Client: One tryptophan stands out among the small residues, prolines and acids of this site on the stress-response A/B barrel domain-containing protein from Eubacteriales.
The target is: MIRHMIFWNLAEENADRVETERFLKETFAAMVGAVPGLRAAHIGFDQWLGTHGVGLSCDLDSMEALAAYQDYPPHVAFKRWAKVHLKDRCCVDLEVAE
The starting antibody Fv is: VH: EVKLHQSGAELVNPGASVKISCKAPGYSVRVNLWEWVKQRPGHGLEWIGEIYPGLGLINYNEKFKDKATFTADTSSNTAYMQLSSLTSDDSAVYYCAKSGAGYWGQGTTVTVSS VL: DIELTQSPSSMYASLGERVTITCKASQDIGKVLNWFQQKPGKSPKTLIYHASLLEDGVPSRFSGSGSGQDYSLIISSLEFEDMGIYYCLQSRSSPYTFGGGTKLELK

Modelled complex:
Amino acid sequence: MIRHMIFWNLAEENADRVETERFLKETFAAMVGAVPGLRAAHIGFDQWLGTHGVGLSCDLDSMEALAAYQDYPPHVAFKRWAKVHLKDRCCVDLEVAE
Amino acid sequence: EVKLHQSGAELVNPGASVKISCKAPGYSVRVNLWEWVKQRPGHGLEWIGEIYPGLGLINYNEKFKDKATFTADTSSNTAYMQLSSLTSDDSAVYYCAKSGAGYWGQGTTVTVSS
Amino acid sequence: DIELTQSPSSMYASLGERVTITCKASQDIGKVLNWFQQKPGKSPKTLIYHASLLEDGVPSRFSGSGSGQDYSLIISSLEFEDMGIYYCLQSRSSPYTFGGGTKLELK
């Protein structure tokens, strides 16, 4: 299993945090049902001392599923949105035992 | 079973408009990417375009940009495609699909009388 | 626009035969290609996404392969329920485009 982890900051300091969090949680909850090989997706705001304000964790069946997820049209649409609304992206992909 | 529900068949005069609805019980219209597809006998499948309401994304196939208009209504949780200025070439089965896991509507037959 | 050329356009096959359907893209589409099955009077059903990944609930006799411009759908041992029309779709570049279809009929 691959754990895909991504972190960002909000692009604007005064962005509506409540609405943004609700939108992000709904968006990634919908992707679990839509993207084959995506087992779980959890997104949320940093609750304490993180260096980034927003974190996403996705569990994928394989590196092949991760590659498919990257090219998947709903995810591509999200990336276009993120380019405007999020910044400071960093990412790690971990191999995790079943 | 997950199933998208489309509005029923339409028989219309040339020059009229029709509006096809698409619902997916259990799925929010706002946070999904909706595809629209045309199928004519002997002509295969054509992609009309897509809408992702929550992201403010609408993409039309250039071929259909003056024919089709996509909207969505969060209060009724419904995606729509309107076809305008209908001609006999617009007689087809039209599908909505939720992008991804291969969920397609049952299709809506539009017949433009001659 | 990216053109997808399917081969063959139609074929007859016997139960238990290995069937191969090809889809050639006019340019590199990076495996961003899905395969669909459509039975008469029904809406399409996704079989394969991203060239080779099997959709949940699709029988393991279906497989996909390919990269760049050249892609294949394989049915390892044909069953009666596999009759219908098969389409490829690229979603690498807008507008998304379908192949012309391959009609699979029982011999």

Consultant: That is target Trp81, on a mostly helical surface. Numbering runs sequentially along each chain. Every structure and outcome here is computed, with nothing measured. Each variant is compared with the template, the best design so far.

Client: What about heavy-chain serine 99 to glycine, glycine 102 to glutamine and tyrosine 103 to phenylalanine? Ser99 rests on target Pro74, Gly102 has no steady contact, and Tyr103 grazes target Gly33.

Consultant: The modelled interaction gets stronger, and this becomes the template. Gln102 hydrogen-bonds to the backbone of target Ala34, Phe103 packs against that alanine, and Gly99 makes only glancing contacts. Engaging this target loop may help, though no mutation can be credited alone.

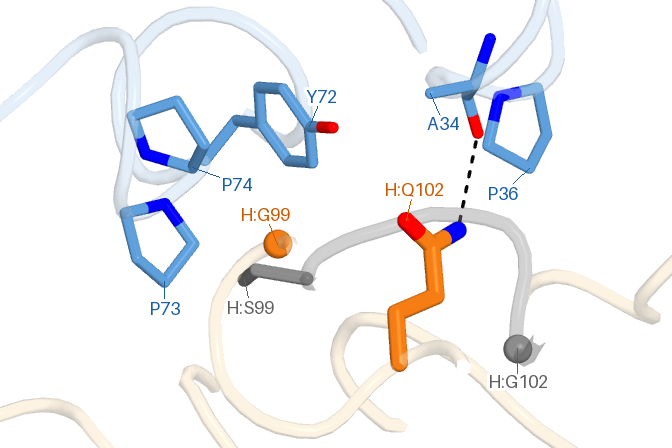
Heavy-chain serine 99 to glycine and glycine 102 to glutamine near target Ala34, Tyr72 and Pro74, with old side chains gray, new ones orange and target residues blue. Here and below, any dashes link polar atoms that lie close in one sampled model; the text follows the consensus of the predictions, so the two can differ.

Client: And heavy-chain glycine 100 to leucine, with light-chain valine 32 and tyrosine 49 both to leucine? On the target, Gly100 brushes Pro73 and Pro74, Val32 meets Asp71, and Tyr49 lies against Pro36, Ala68 and Tyr72.

Consultant: The modelled interaction gets much weaker. Leu100 packs on Pro73, but neither light-chain leucine holds a contact, and heavy-chain Arg30 loses its salt bridge to target Glu26. The added bulk may displace the antibody.

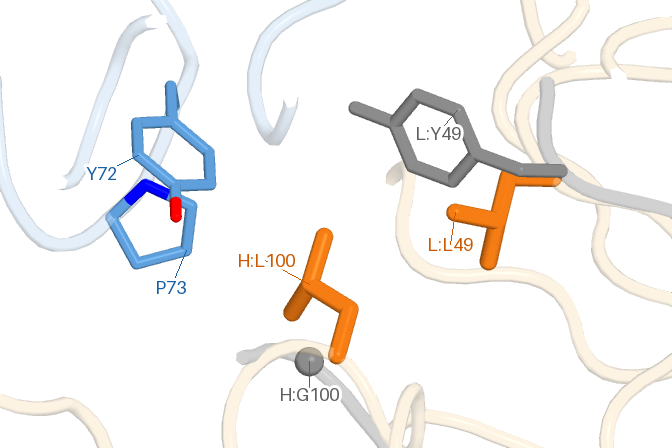
Heavy-chain glycine 100 and light-chain tyrosine 49 to leucine near target Tyr72 and Pro73, with the old binder overlaid on the new pose.

Client: Take heavy-chain glycine 99 to asparagine, with light-chain valine 32 to tyrosine and serine 52 to isoleucine. Gly99 skims target Tyr72 through Pro74, Val32 touches Asp71, and Ser52 hydrogen-bonds to Glu64.

Consultant: This leaves the modelled interaction far weaker. Asn99 and Tyr32 hydrogen-bond to target Tyr72 and Asp71 respectively, but Ile52 merely packs on Glu64, and light-chain contacts with target Ala67 and Ala68 are lost. The new bonds may come at the expense of close fit.

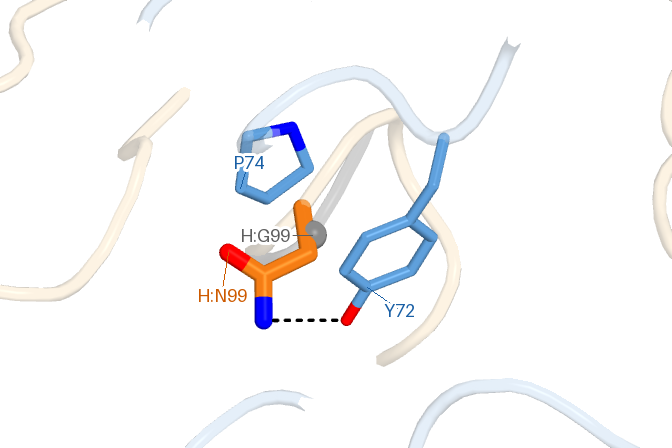
Heavy-chain glycine 99 to asparagine, beside target Tyr72 and Pro74.

Client: How does light-chain leucine 53 to lysine fare? The leucine sits against target Pro36 and Glu64.

Consultant: The modelled interaction weakens. Lys53 forms a salt bridge with Glu64 but leaves Pro36, and light-chain Tyr49 loses contacts too. An exposed charge pair probably cannot repay the lost packing.

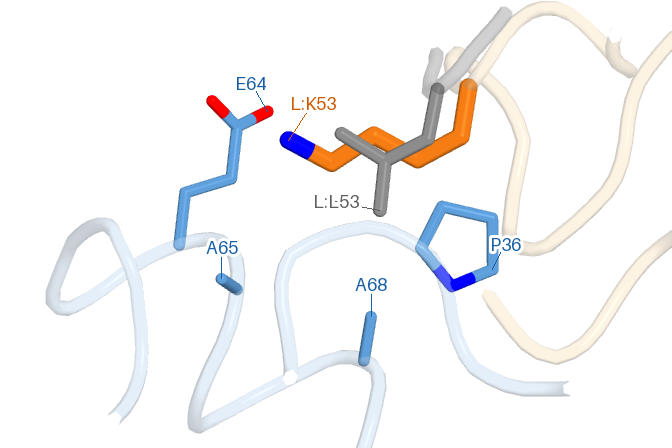
Light-chain leucine 53 to lysine, near target Pro36 and Glu64.

Client: Consider heavy-chain arginine 30 to lysine, valine 31 to threonine and glutamine 102 to tryptophan. Arg30 pairs with target Glu19 and Glu26, Val31 covers Phe23, Glu26 and Thr27, and Gln102 bonds to Ala34.

Consultant: Together they weaken the modelled interaction. Lys30 keeps only the Glu19 bridge, Thr31 retains valine's contacts, and Trp102 finds no steady partner. Either lost polar contact could matter.

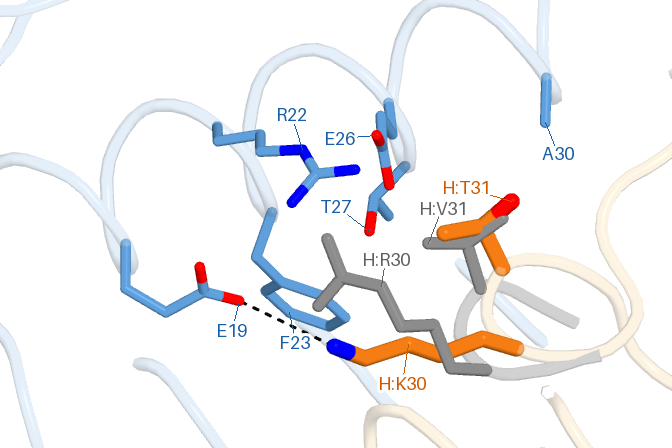
Heavy-chain arginine 30 to lysine and valine 31 to threonine, near target Glu19, Phe23 and Glu26.

Client: What of light-chain leucine 53 to glutamate, at that spot against target Pro36 and Glu64?

Consultant: The modelled interaction is weaker. Glu53 gives up the packing and puts a negative charge near Glu64. Since both charges fare poorly, leucine's nonpolar contact with Pro36 is probably what counts.

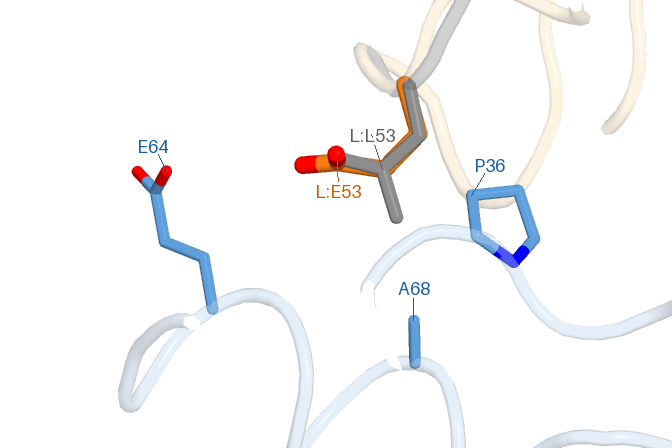
Light-chain leucine 53 to glutamate, near target Pro36 and Glu64.

Client: And light-chain glutamate 55 to leucine? The glutamate has no lasting target contact.

Consultant: The modelled interaction strengthens, so this is the new template. Leu55 only brushes target Pro36, which explains little. Removing a charge beside a nonpolar loop may be the benefit.

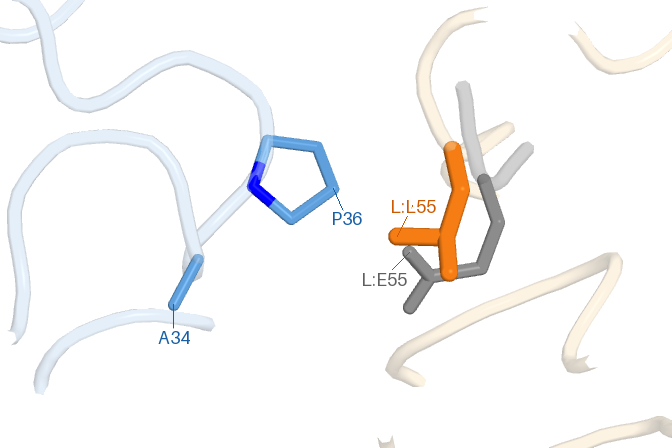
Light-chain glutamate 55 to leucine, near target Ala34 and Pro36.

Client: How about light-chain tyrosine 49 to histidine? This framework residue packs on target Pro36, Ala68 and Tyr72, and hydrogen-bonds to the backbone at Ala68 and Tyr72.

Consultant: The modelled interaction is about the same, and the template stays. His49 keeps just the Pro36 contact, suggesting that tyrosine's hydrogen bonds bring little net gain.

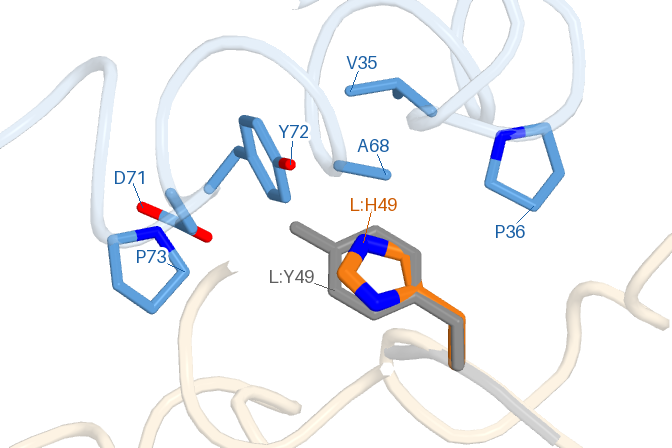
Light-chain tyrosine 49 to histidine, near target Pro36, Ala68 and Tyr72.

Client: What about heavy-chain asparagine 59 to histidine? The asparagine just reaches target Arg80.

Consultant: The modelled interaction hardly changes. His59 has no steady contact, so this position appears peripheral.

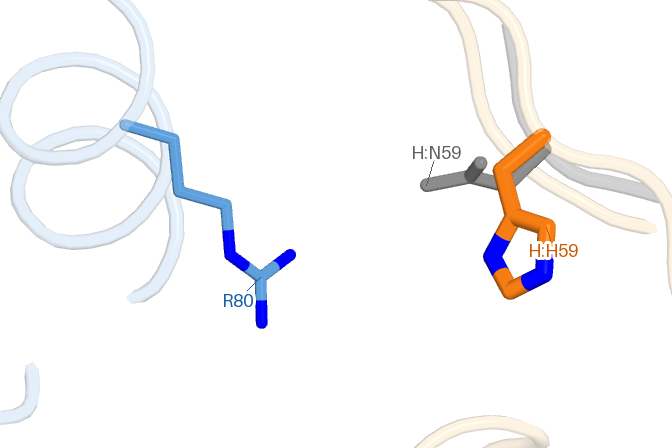
Heavy-chain asparagine 59 to histidine, with target Arg80.

Client: And heavy-chain tyrosine 52 to methionine? Its ring rests on target Pro74 and Ala77.

Consultant: The modelled interaction holds about level. Met52 touches both lightly, along with target Thr27, so a long nonpolar side chain seems an adequate substitute.

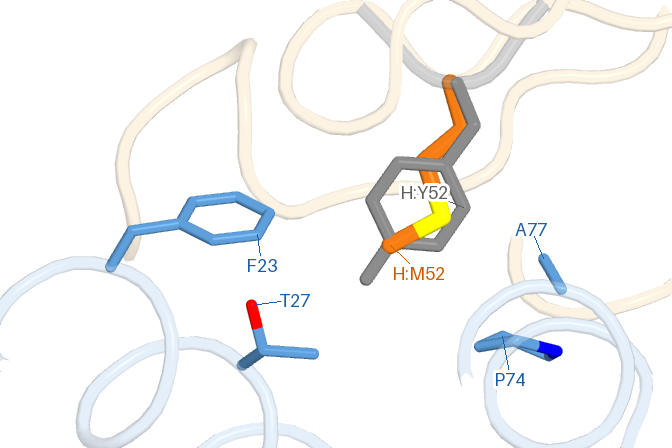
Heavy-chain tyrosine 52 to methionine, near target Thr27, Pro74 and Ala77.

Client: What happens with heavy-chain arginine 30 to alanine? In this template's model, the arginine packs against target Phe23.

Consultant: Little changes in the modelled interaction. Ala30 of the heavy chain only grazes Phe23. The arginine's salt bridges come and go between models, and it appears dispensable here.

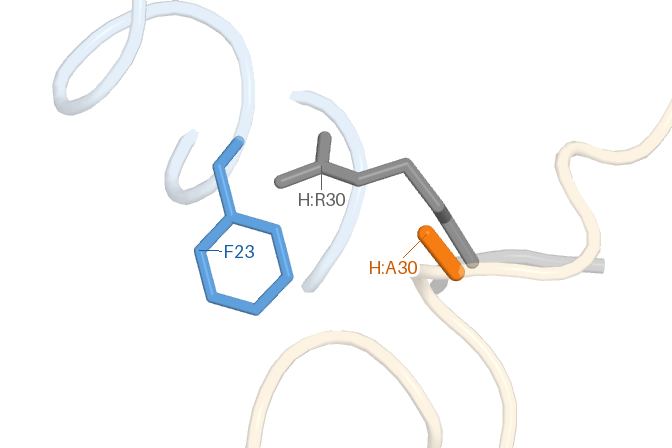
Heavy-chain arginine 30 to alanine, beside target Phe23.

Client: Take heavy-chain tyrosine 52 to serine, where the ring meets target Pro74 and Ala77.

Consultant: Here the modelled interaction gets weaker. Ser52 makes no steady contact, and heavy-chain Val31 comes off target Phe23. Given methionine's result, this position seems to need bulk more than a ring.

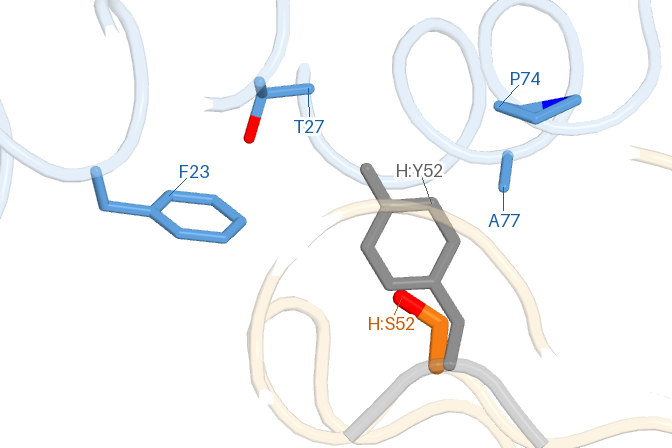
Heavy-chain tyrosine 52 to serine, near target Phe23, Pro74 and Ala77.

Client: And light-chain tyrosine 96 to tryptophan? The tyrosine skims target Pro73.

Consultant: The modelled interaction is essentially unchanged. Trp96 packs against Pro73, but that extra contact does not earn it a place in the template.

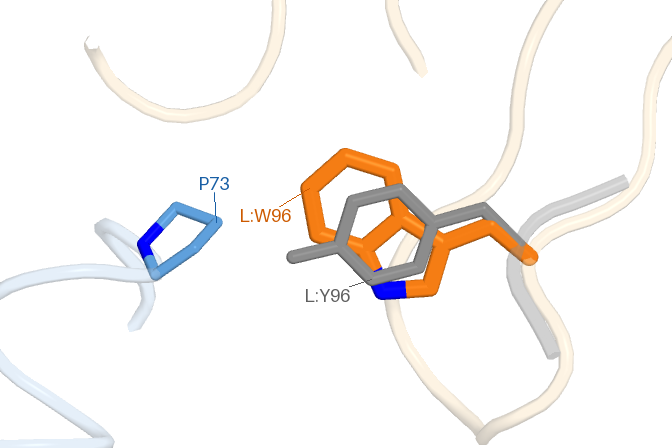
Light-chain tyrosine 96 to tryptophan, beside target Pro73.

Client: Consider heavy-chain valine 31 to leucine, leucine 33 to threonine and leucine 55 to asparagine. On the target, Val31 touches Phe23 and Glu26, Leu33 covers Pro73 and Pro74, and Leu55 meets Phe23, Ala77 and Trp81.

Consultant: The modelled interaction becomes much weaker. Thr33 keeps both prolines, but Leu31 trades Phe23 for target Ala30, and Asn55 only grazes Ala77. Uncovering the aromatic patch is a plausible cause, though no mutation is isolated.

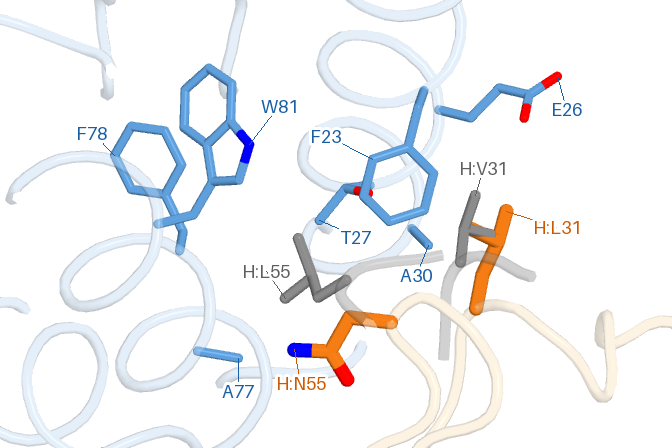
Heavy-chain valine 31 to leucine and leucine 55 to asparagine, near target Phe23, Ala77 and Trp81.

Client: What about light-chain tyrosine 49 to isoleucine? The tyrosine contacts target Pro36, Ala68 and Tyr72, with those backbone hydrogen bonds.

Consultant: The modelled interaction gets stronger, making this the template. Ile49 packs only on Pro36, while heavy-chain Gln102 gains a hydrogen bond to Tyr72. A compact nonpolar residue may suit the proline and leave its neighbors room. The earlier leucine here came with other mutations, so it is no clean comparison.

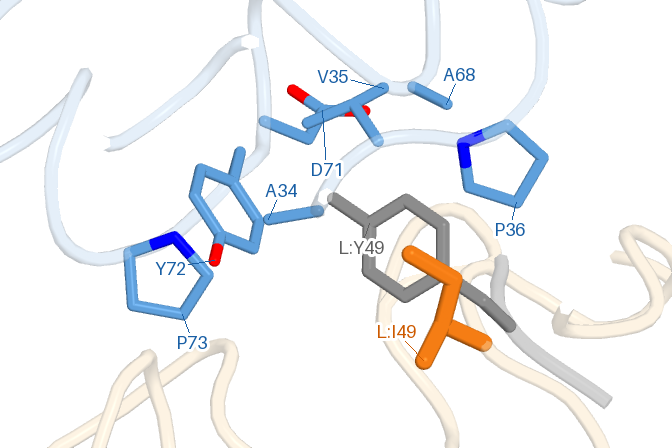
Light-chain tyrosine 49 to isoleucine, near target Pro36, Ala68 and Tyr72.

Client: And heavy-chain serine 28 to histidine, valine 31 to arginine and leucine 55 to methionine? Ser28 brushes target Glu26, Val31 lies on Phe23, Glu26 and Thr27, and Leu55 on Phe23, Ala77 and Trp81.

Consultant: A far weaker modelled interaction results. His28 has no steady contact, while Met55 keeps leucine's partners and adds target Phe78. Arg31 pairs with Glu26 but sits near target Arg22, and heavy-chain Arg30 loses its Glu19 bridge. Crowded positive charges may contribute.

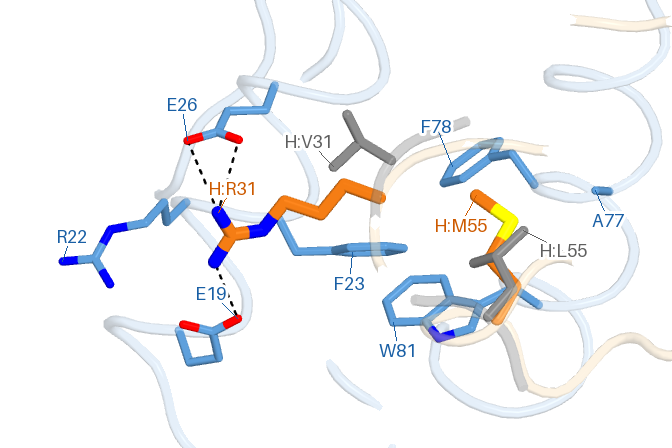
Heavy-chain valine 31 to arginine and leucine 55 to methionine, near target Arg22, Glu26 and Trp81.

Client: Which design comes out best?

Consultant: The template carrying heavy-chain Gly99, Gln102 and Phe103 with light-chain Ile49 and Leu55. Its modelled interaction is far stronger than the starting one, and the predicted interface is confident.
Its sequence is: VH: EVKLHQSGAELVNPGASVKISCKAPGYSVRVNLWEWVKQRPGHGLEWIGEIYPGLGLINYNEKFKDKATFTADTSSNTAYMQLSSLTSDDSAVYYCAKGGAQFWGQGTTVTVSS VL: DIELTQSPSSMYASLGERVTITCKASQDIGKVLNWFQQKPGKSPKTLIIHASLLLDGVPSRFSGSGSGQDYSLIISSLEFEDMGIYYCLQSRSSPYTFGGGTKLELK

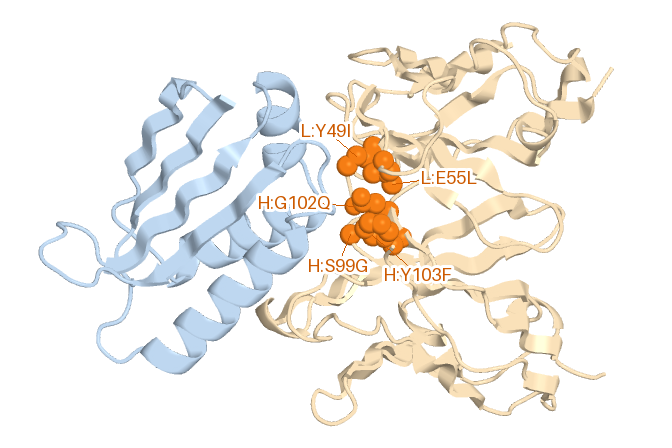
The whole final complex, with the target pale blue, the binder pale orange and side chains that differ from the start as orange spheres.

Client: So what does this target want from a binder?

Consultant: The predictions favor nonpolar packing, most clearly around target Pro36, using light-chain Ile49, Leu53 and Leu55. They also favor a bulky residue at heavy-chain 52, over target Pro74 and Ala77.

Less directly, they support keeping heavy-chain Val31 and Leu55 on target Phe23, with that leucine reaching Trp81, and heavy-chain Leu33 over Pro73 and Pro74. Heavy-chain Gln102 and Phe103 engage target Ala34, while light-chain His50 and Ser52 supply hydrogen bonds to target Asp71 and Glu64.

They argue against either charge at light-chain 53, glutamate at light-chain 55 and a small polar residue at heavy-chain 52. Enlarging heavy-chain 31, 99 or 100, or light-chain 32, looks risky, though that evidence comes only from combined mutations. In these models, a new salt bridge or hydrogen bond seldom repays lost packing.